# Engineering a nanobody against a Lysobacter DUF4440 protein

The target was a DUF4440 domain-containing protein from Lysobacter.

Target sequence: MRRFLTLVAILLVLSGCSRTPPEQALRRTIAQMQTAIEERDASTLADGVAQDFIGPDGMDRKAAQRLAAVVFLQNKQVGVTLGPLDIKLQPGGATVRCTAAMTGGDSALLPTSGEIYDVTMQWRQDGDDWELVSAEWEPKL

Starting nanobody, numbered sequentially rather than by an antibody scheme: QVQLVESGGALVQPGGSLRLSCAASGFTFPILIMRWYRQAPGKEREWVAGMLARSGSTSYEDSVKGRFTISRDDARNTVYLQMNSLKPEDTAVYYCNVWSDGTYWGQGTQVTVSS

Backbone model:
Amino acid sequence: MRRFLTLVAILLVLSGCSRTPPEQALRRTIAQMQTAIEERDASTLADGVAQDFIGPDGMDRKAAQRLAAVVFLQNKQVGVTLGPLDIKLQPGGATVRCTAAMTGGDSALLPTSGEIYDVTMQWRQDGDDWELVSAEWEPKL
Amino acid sequence: QVQLVESGGALVQPGGSLRLSCAASGFTFPILIMRWYRQAPGKEREWVAGMLARSGSTSYEDSVKGRFTISRDDARNTVYLQMNSLKPEDTAVYYCNVWSDGTYWGQGTQVTVSS
């Protein structure tokens, strides 16, 4: 049977009686942010970041949004590939670790830049939604 | 049992200074993020300042930048908020919050700035 037809039973559970499991919802939110980066959609990206976000060197939410805007102005194509997510759920939140490969340039075929980072993120659950409350990243050598 | 206890709230005049303390006890997992929030009467709780434990990076809400400083003393498991150049709009209950193996809140300490 098709995976979509199995969805009929899932739809009854998700739409009528139950919430999405926390980890599944978090993976979906991370995928949405990954897509927003590749579409260079700074507004959707900012919506996923908490008002109390703190990043490297005192980066707040506004600074993170400005950094994304600068990267998007400098690159007509942006690629993001995430390695396996190591998700540790906590009451009301989660810690996520992964590697991230990011590329940029004017062409997806021949990017002019590429970097790999070790990324650590903390996420807070807000109802059915997740928001990024901290992030740290370090270049891999 | 995990506890966060804020202290140091007081009545001060505009332009004055206060130092808030948040004593943490009972944590068996490392504290990863430390934050201060505040809530004025009839308003929603708002973020004030935060610090990443690993790197020591700090961030501040715009209205308090340059006036407030978050810091810590790891030997005492205490988070501080130094508040300088206080204004009447800084009047609120101030809450300590930490992220460890979950998120934890203190009971709050009252700061009142009035002439």
């Amino acid at each position: 049977m098709r995976r979509f037809l199995t969805l009929v039973a899932i739809l009854l559970v998700l739409s009528g009686c139950s919430r999405t499991p926390p980890e599944q919802a978090l993976r979906r939110t991370i995928a949405q942010m990954q897509t927003a980066i590749e579409e260079r959609d700074a507004s959707t990206l900012a919506d996923g970041v908490a008002q109390d976000f703190i990043g490297p060197d005192g980066m707040d939410r506004k600074a993170a949004q400005r950094l994304a805007a600068v990267v998007f102005l400098q690159n007509k194509q942006v690629g993001v590939t995430l390695g396996p997510l190591d998700i540790k759920l906590q009451p009301g939140g989660a810690t996520v670790r992964c590697t991230a490969a990011m590329t940029g340039g004017d062409s997806a075929l021949l990017p002019t830049s590429g970097e790999i980072y070790d990324v650590t993120m903390q996420w807070r659950q807000d109802g059915d939604d997740w928001e990024l409350v901290s992030a740290e990243w370090e270049p891999k050598l | 049992q995990v506890q966060l206890v804020e202290s140091g709230g007081a009545l001060v005049q505009p332009g004055g200074s206060l130092r808030l303390s948040c004593a943490a006890s009972g944590f068996t997992f490392p504290i990863l993020i430390m934050r201060w929030y505040r809530q004025a009467p009839g308003k929603e709780r708002e973020w004030v300042a935060g610090m990443l434990a690993r790197s020591g990076s700090t961030s501040y809400e715009d209205s308090v930048k340059g006036r407030f400083t978050i810091s810590r003393d790891d030997a005492r498991n205490t988070v501080y908020l130094q508040m300088n150049s206080l204004k009447p709009e800084d009047t609120a209950v101030y809450y300590c919050n930490v992220w460890s193996d979950g998120t934890y809140w203190g009971q709050g300490t009252q700061v009142t700035v009035s002439s």

All structures and binding outcomes described here were computed, not measured.

## Variant 1: p.Leu52Ile

Modelling indicated that p.Leu52Ile weakened the interface. In the parent sequence (the best design so far), Leu52 of the binder's CDR2 loop rested against target Ile54 and Glu136. The variant could not be placed reliably on the target. Isoleucine is similarly hydrophobic but branches nearer the backbone, suggesting that shape mattered here. The mutation was discarded.

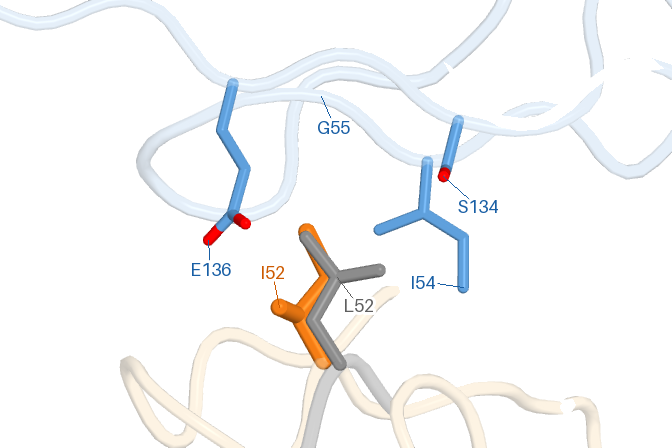
The p.Leu52Ile site, with the old side chain in gray, the new one in orange, and target Ile54, Gly55, Ser134 and Glu136 in blue. Only one of the repeated predictions is pictured each time, with dashes for its possible hydrogen bonds; the text counts only contacts that most of the models share.

## Variant 2: p.Ile33Trp + p.Asp101Ser

The predicted affinity of p.Ile33Trp + p.Asp101Ser came out far behind that of the parent sequence. Binder Ile33, in CDR1, had grazed target Ile54, Gln122, Val133 and Ser134, while Asp101, in CDR3, had skirted target Gln90 and Pro91. No dependable complex emerged. Tryptophan may have been too bulky, but its effect could not be separated from the loss of aspartate.

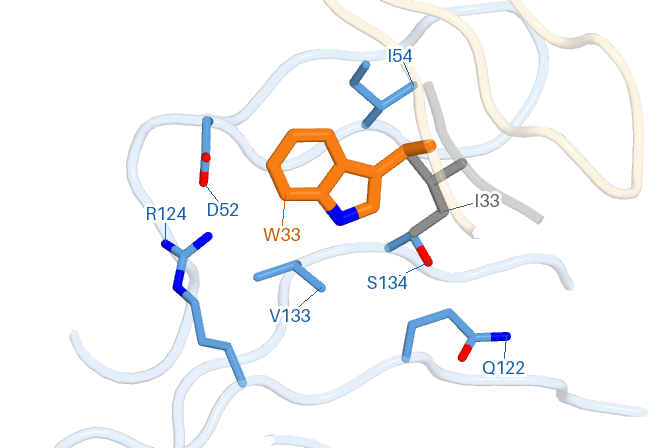
Binder p.Ile33Trp among target Ile54, Gln122, Val133 and Ser134.

## Variant 3: p.Asp101Leu

Versus the parent sequence, p.Asp101Leu was predicted to be a much weaker binder. Its placement was uncertain, and the faint contacts of binder Asp101 with target Gln90 and Pro91 did not explain so large a loss. Aspartate may have supported the shape of CDR3 or suited an exposed position.

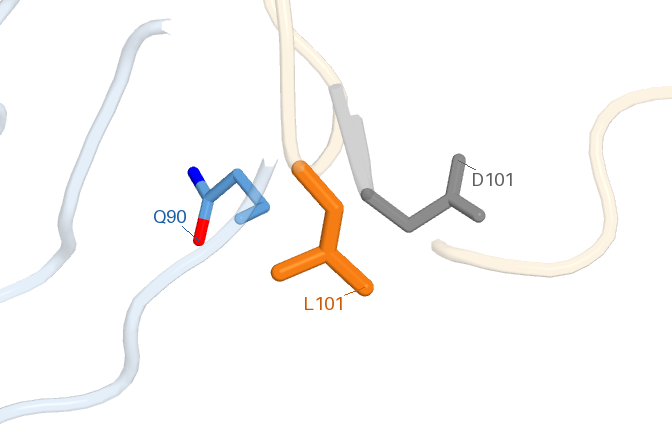
Binder p.Asp101Leu beside target Gln90.

## Variant 4: p.Ser57Thr + p.Ser100Asp + p.Asp101Asn

The binder with p.Ser57Thr + p.Ser100Asp + p.Asp101Asn was a far weaker predicted hit than the parent sequence. Ser57 in CDR2 had hydrogen-bonded to the backbone of target Asp57, and the backbone of Ser100 in CDR3 to target Gln90. The mutations added a methyl group in CDR2 and shifted a negative charge along CDR3, but without a credible bound structure the cause remained unresolved.

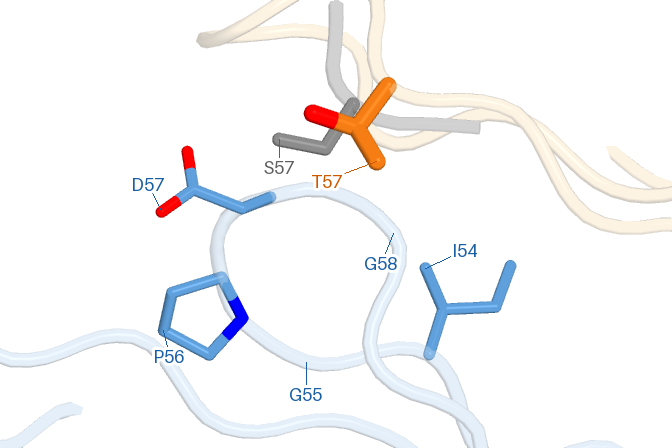
Binder p.Ser57Thr alongside target residues Ile54 to Gly58.

## Variant 5: p.Met51Tyr

Introducing p.Met51Tyr produced a decline in predicted binding. Met51 in CDR2 had only brushed target Ile54, and the variant found no convincing binding mode. A rigid aromatic ring in place of flexible methionine may have disturbed the nanobody's own packing.

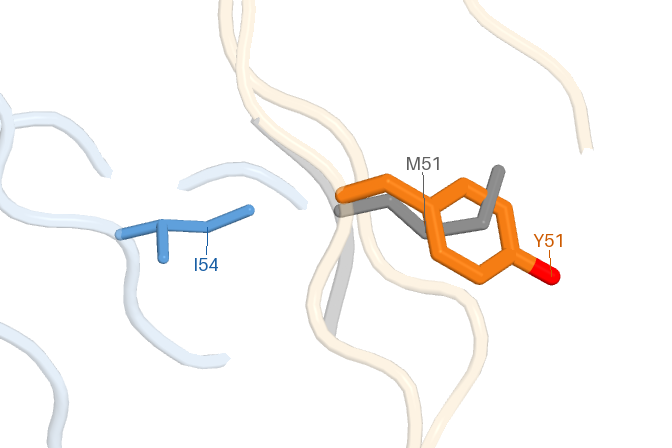
Binder p.Met51Tyr near target Ile54.

## Variant 6: p.Leu52Pro

According to the model, p.Leu52Pro greatly weakened the interface. Binder Leu52 had lain against target Ile54 and Glu136, whereas the proline variant had no reliable placement. Proline has less reach and constrains the backbone. Together with the isoleucine result, this suggested that a nonpolar side chain alone was insufficient.

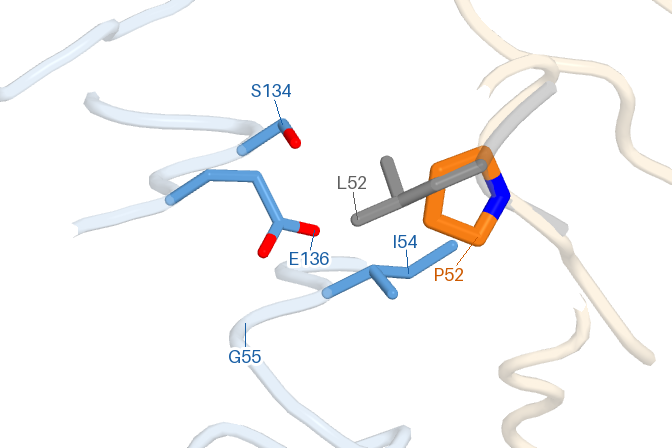
Binder p.Leu52Pro with target Ile54, Gly55, Ser134 and Glu136.

## Variant 7: p.Arg54Tyr

Set against the parent sequence, the computed affinity of p.Arg54Tyr fell far behind. Arg54 in CDR2 had formed a salt bridge with target Glu136, despite the nearby positive charge of target Arg97. Neutral tyrosine cannot form that bridge, and no trustworthy complex was obtained. Arginine's attraction to the glutamate probably outweighed the repulsion.

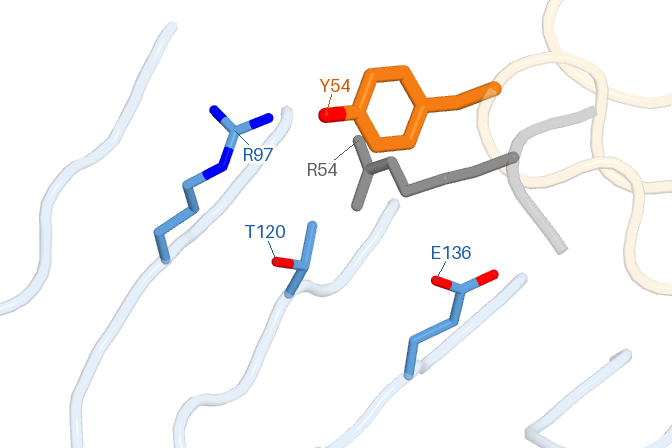
Binder p.Arg54Tyr with target Arg97, Thr120 and Glu136.

## Variant 8: p.Ile33Leu + p.Thr58Ser + p.Gly102Ser

Compared with the parent sequence, p.Ile33Leu + p.Thr58Ser + p.Gly102Ser was expected to be the stronger binder. Binder Leu33 settled against target Ser134, which isoleucine had only grazed. Ser58 in CDR2 and Ser102 in CDR3 remained marginal to the interface.

Elsewhere, binder Ser57 met target Pro56, while target Gln90 gained packing from binder Trp99 and a hydrogen bond from the backbone of binder Asp101. Binder Arg35 lost its packing against target Asp52 and its hydrogen bonds to the target backbone at Asp52 and Val133. No single mutation could be credited, and all three entered the parent sequence.

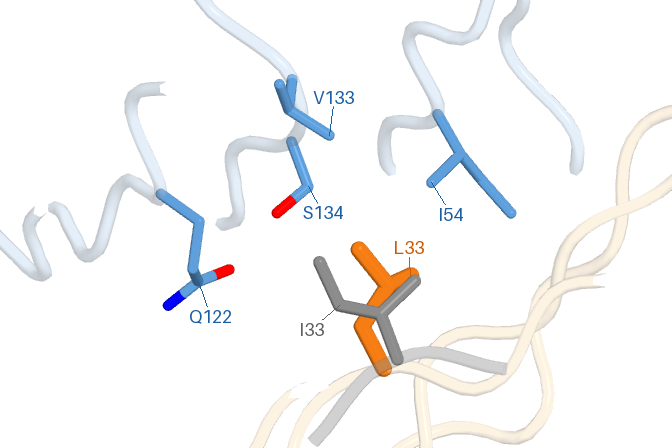
Binder p.Ile33Leu among target Ile54, Gln122, Val133 and Ser134.

## Variant 9: p.Gly50Val + p.Ser58His + p.Ser102Ala

The nanobody carrying p.Gly50Val + p.Ser58His + p.Ser102Ala was modelled as a much weaker hit than the new parent sequence. Val50 in CDR2 pressed against target Ile54, which glycine had scarcely reached, while binder His58 and Ala102 stayed peripheral. Binder Trp47 gained packing with target Gln51, but binder Ser57 and Ser59 lost theirs with target Pro56 and Ile54, respectively. The added bulk may have displaced CDR2.

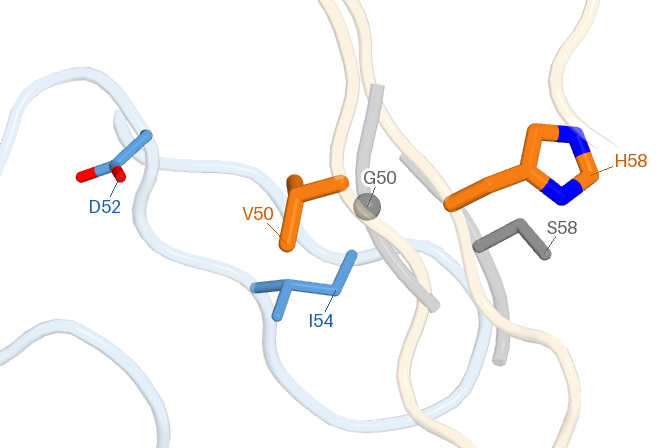
Binder p.Gly50Val + p.Ser58His with target Asp52 and Ile54.

## Variant 10: p.Arg35Lys + p.Arg54Val + p.Ser102Ala

Introducing p.Arg35Lys + p.Arg54Val + p.Ser102Ala brought a steep decline in computed binding. Arg35 in CDR1 had formed a salt bridge with target Asp52, and binder Arg54 had paired with target Glu136 and Glu138. The variant's orientation was unresolved. Lysine preserved a positive charge whereas valine removed one, making p.Arg54Val a plausible but unproven cause.

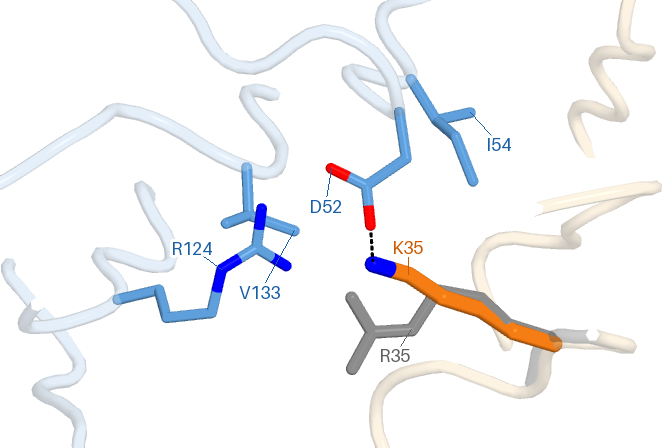
Binder p.Arg35Lys with target Asp52, Ile54, Arg124 and Val133.

## Variant 11: p.Leu33Ile

The model indicated that the reversion p.Leu33Ile strengthened the interface. Binder residue 33 shifted its packing from target Ser134 to Gln122. Binder Arg35 recovered the contacts with target Asp52 and Val133 lost in variant 8. These gains apparently outweighed lost packing of binder Leu52 and Ser59 against target Gly55 and Ile54, and a lost hydrogen bond from binder Trp99 to target Gln90.

The reversion was retained. The parent sequence now differed from the start only by p.Thr58Ser + p.Gly102Ser, so that pair improved predicted binding without the leucine.

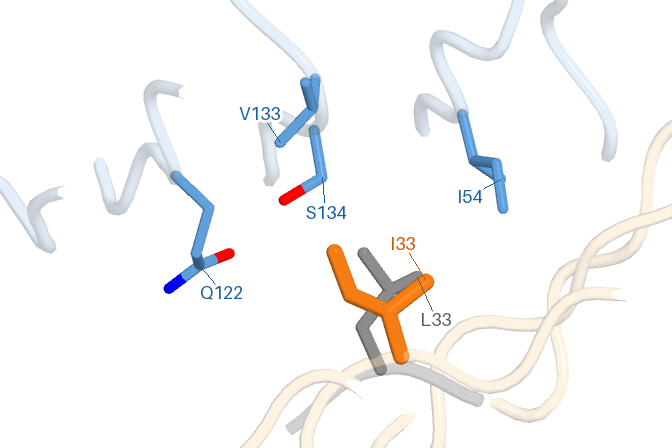
Binder p.Leu33Ile among target Ile54, Gln122, Val133 and Ser134.

## Variant 12: p.Ser100Pro + p.Thr103Val

The predicted affinity of p.Ser100Pro + p.Thr103Val came out ahead of that of the parent sequence. In CDR3, Pro100 rested against target Gln90, replacing serine's backbone hydrogen bond. Binder Val103 reached target Pro91, whereas threonine had made no lasting contact. Binder Trp99 also gained a hydrogen bond to target Gln122, although binder Ser57, Ser59 and Ser102 lost interactions with target Gly55, Asp60 and Pro91, respectively.

Proline may have stiffened the loop, while valine offered a nonpolar surface to the target's proline ring. Their contributions were not separated, and both were carried forward.

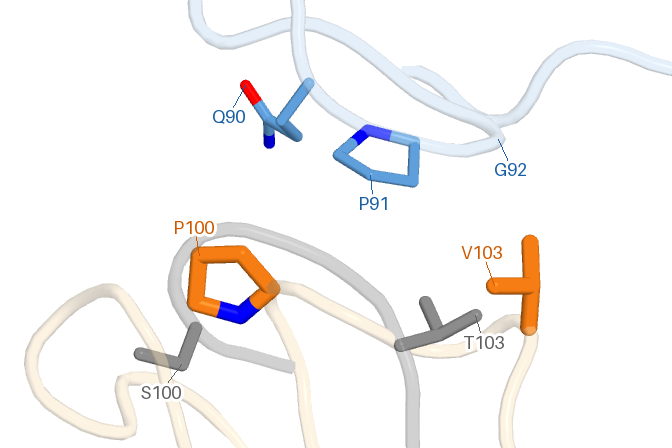
Binder p.Ser100Pro + p.Thr103Val beside target Gln90, Pro91 and Gly92.

## Variant 13: p.Leu32Gln + p.Ile33Leu + p.Ser58Val

Versus the updated parent sequence, p.Leu32Gln + p.Ile33Leu + p.Ser58Val was predicted to be by far the weaker binder. In CDR1, glancing contacts gave way to a hydrogen bond from Gln32 to target Gln122 and packing of Leu33 against target Ile54. Binder Val58 stayed peripheral, while other CDR2 residues gained contacts with target Gly55 and Glu136. These added contacts did not explain the loss.

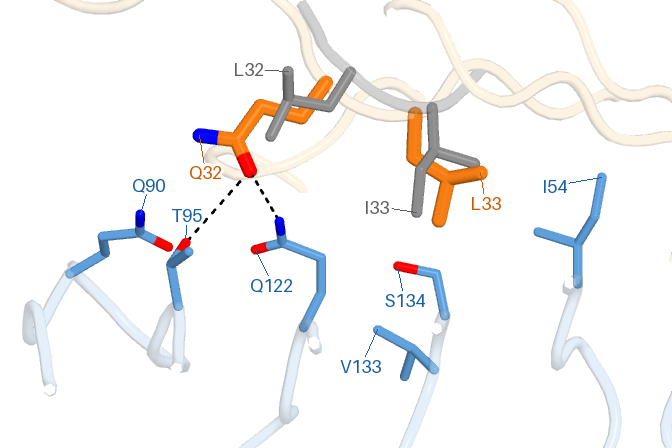
Binder p.Leu32Gln + p.Ile33Leu with target Ile54, Gln122, Val133 and Ser134.

## Variant 14: p.Met34Ile + p.Ser102Gly

The binder with p.Met34Ile + p.Ser102Gly was a weaker predicted hit than the parent sequence. CDR1 residue 34 made no persistent target contact in either form, and binder Gly102 lost serine's light touch on target Pro91. New contacts elsewhere with target Ser134 and Gly55 did not compensate. Altered internal packing or a more flexible CDR3 could have been responsible.

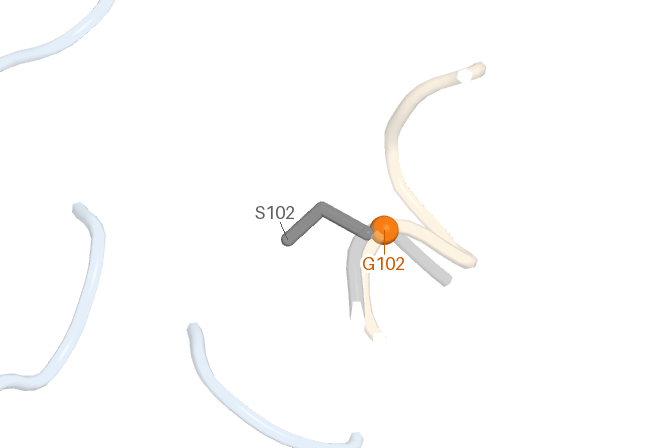
Binder p.Ser102Gly, with no target residue close enough to be drawn.

## Variant 15: p.Leu32Phe + p.Gly50Met + p.Ser57Trp

Introducing p.Leu32Phe + p.Gly50Met + p.Ser57Trp gave a large decline in modelled binding. Binder Leu32 and Gly50 had skimmed target Gln122 and Ile54, respectively, and binder Ser57 had leaned against target Asp57. Every replacement was larger, so crowding was plausible, although no reliable complex was available to confirm it.

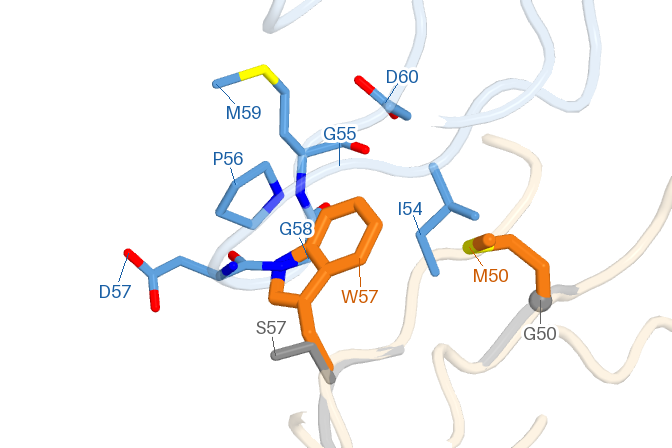
Binder p.Gly50Met + p.Ser57Trp, laid onto the earlier design's pose, beside target residues Ile54 to Asp60.

## Variant 16: p.Phe29Gly + p.Leu52Pro + p.Pro100Leu

In the model, p.Phe29Gly + p.Leu52Pro + p.Pro100Leu severely weakened the interface. Binder Leu52 had engaged target Ile54 and Glu136, and binder Pro100 had met target Gln90, while Phe29 in CDR1 had no stable target partner. The variant could not be positioned with confidence. Since p.Leu52Pro had been very damaging alone, little could be inferred about its companions.

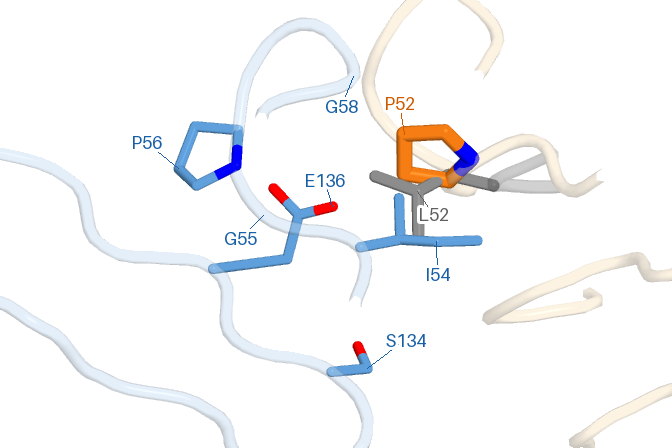
Binder p.Leu52Pro with target Ile54, Gly55, Pro56 and Glu136.

## Variant 17: p.Leu32His + p.Ser58Thr + p.Val103Asn

The computed affinity of p.Leu32His + p.Ser58Thr + p.Val103Asn trailed far behind that of the parent sequence. Binder His32 made closer contact with target Gln122, binder Thr58 stayed marginal, and binder Ile33 and Ser59 gained interactions. However, polar Asn103 in CDR3 lost valine's contact with target Pro91, and binder Arg54 lost its salt bridge to target Glu136. Those losses may have outweighed the gains.

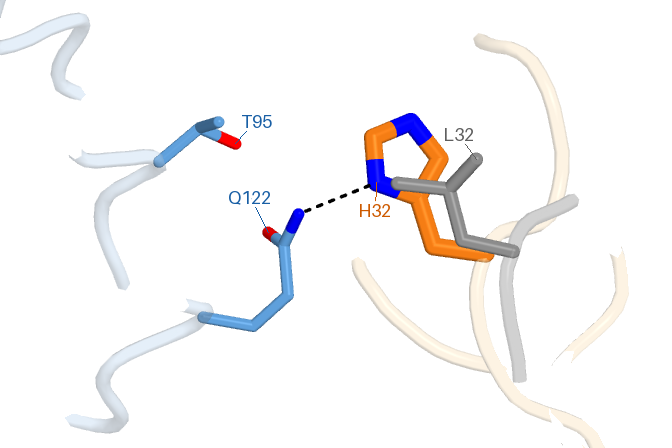
Binder p.Leu32His near target Thr95 and Gln122.

## Variant 18: p.Ser102Val

Relative to the parent sequence, p.Ser102Val was expected to be the weaker binder. Binder Val102 brushed target Arg124 instead of Pro91, and neighbouring Val103 in CDR3 lost its packing against that proline. Binder Ser57 and Ser59 gained contacts with target Gly55 and Ile54. The branched side chain may have shifted CDR3 unfavorably, and the mutation was discarded.

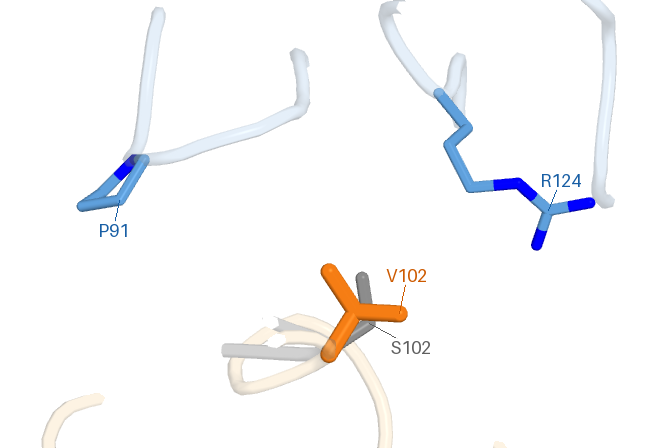
Binder p.Ser102Val with target Pro91 and Arg124.

## The final design and what the target favored

Variant 12 was the best design, carrying p.Thr58Ser + p.Ser100Pro + p.Gly102Ser + p.Thr103Val. Its predicted binding was far better than that of the starting nanobody, and its interface was modelled with confidence.

Final sequence: QVQLVESGGALVQPGGSLRLSCAASGFTFPILIMRWYRQAPGKEREWVAGMLARSGSSSYEDSVKGRFTISRDDARNTVYLQMNSLKPEDTAVYYCNVWPDSVYWGQGTQVTVSS

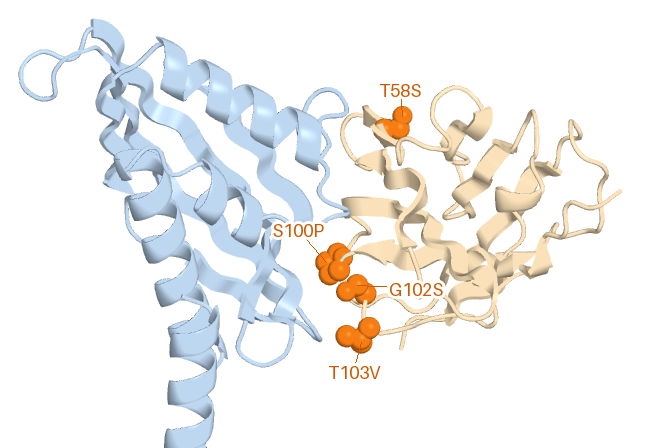
The final complex, with the target in pale blue, the binder in pale orange, and side chains that differ from the start as orange spheres.

The predictions favored positive charges facing the target's acidic residues. Binder Arg35 paired with target Asp52, which also contacted binder framework residues Tyr37 and Trp47, and binder Arg54 paired with target Glu136 and Glu138. Binder Lys65 and Asp62 complemented target Asp60 and Lys62. Of these binder positions, only Arg54 was tested alone.

Nonpolar packing completed the interface. The predictions favored leucine at binder position 52, against target Ile54, and isoleucine over leucine at binder position 33. In CDR3, the large ring of Trp99, which was never mutated, covered target Gly93, Gln122, Trp123, Arg124 and Val133. Binder Pro100 and Val103 were favored as a pair against target Gln90 and Pro91, as were small, polar Ser58 and Ser102 at the binder's margins.

The predictions argued against isoleucine or proline at binder position 52, tyrosine at 51 or 54, leucine at 101 and valine at 102. Added bulk at binder positions 33, 50 and 57 was also suspect, although it was tested only in combinations. Even residues with faint contacts could be costly to replace, and new contacts alone did not ensure stronger predicted binding.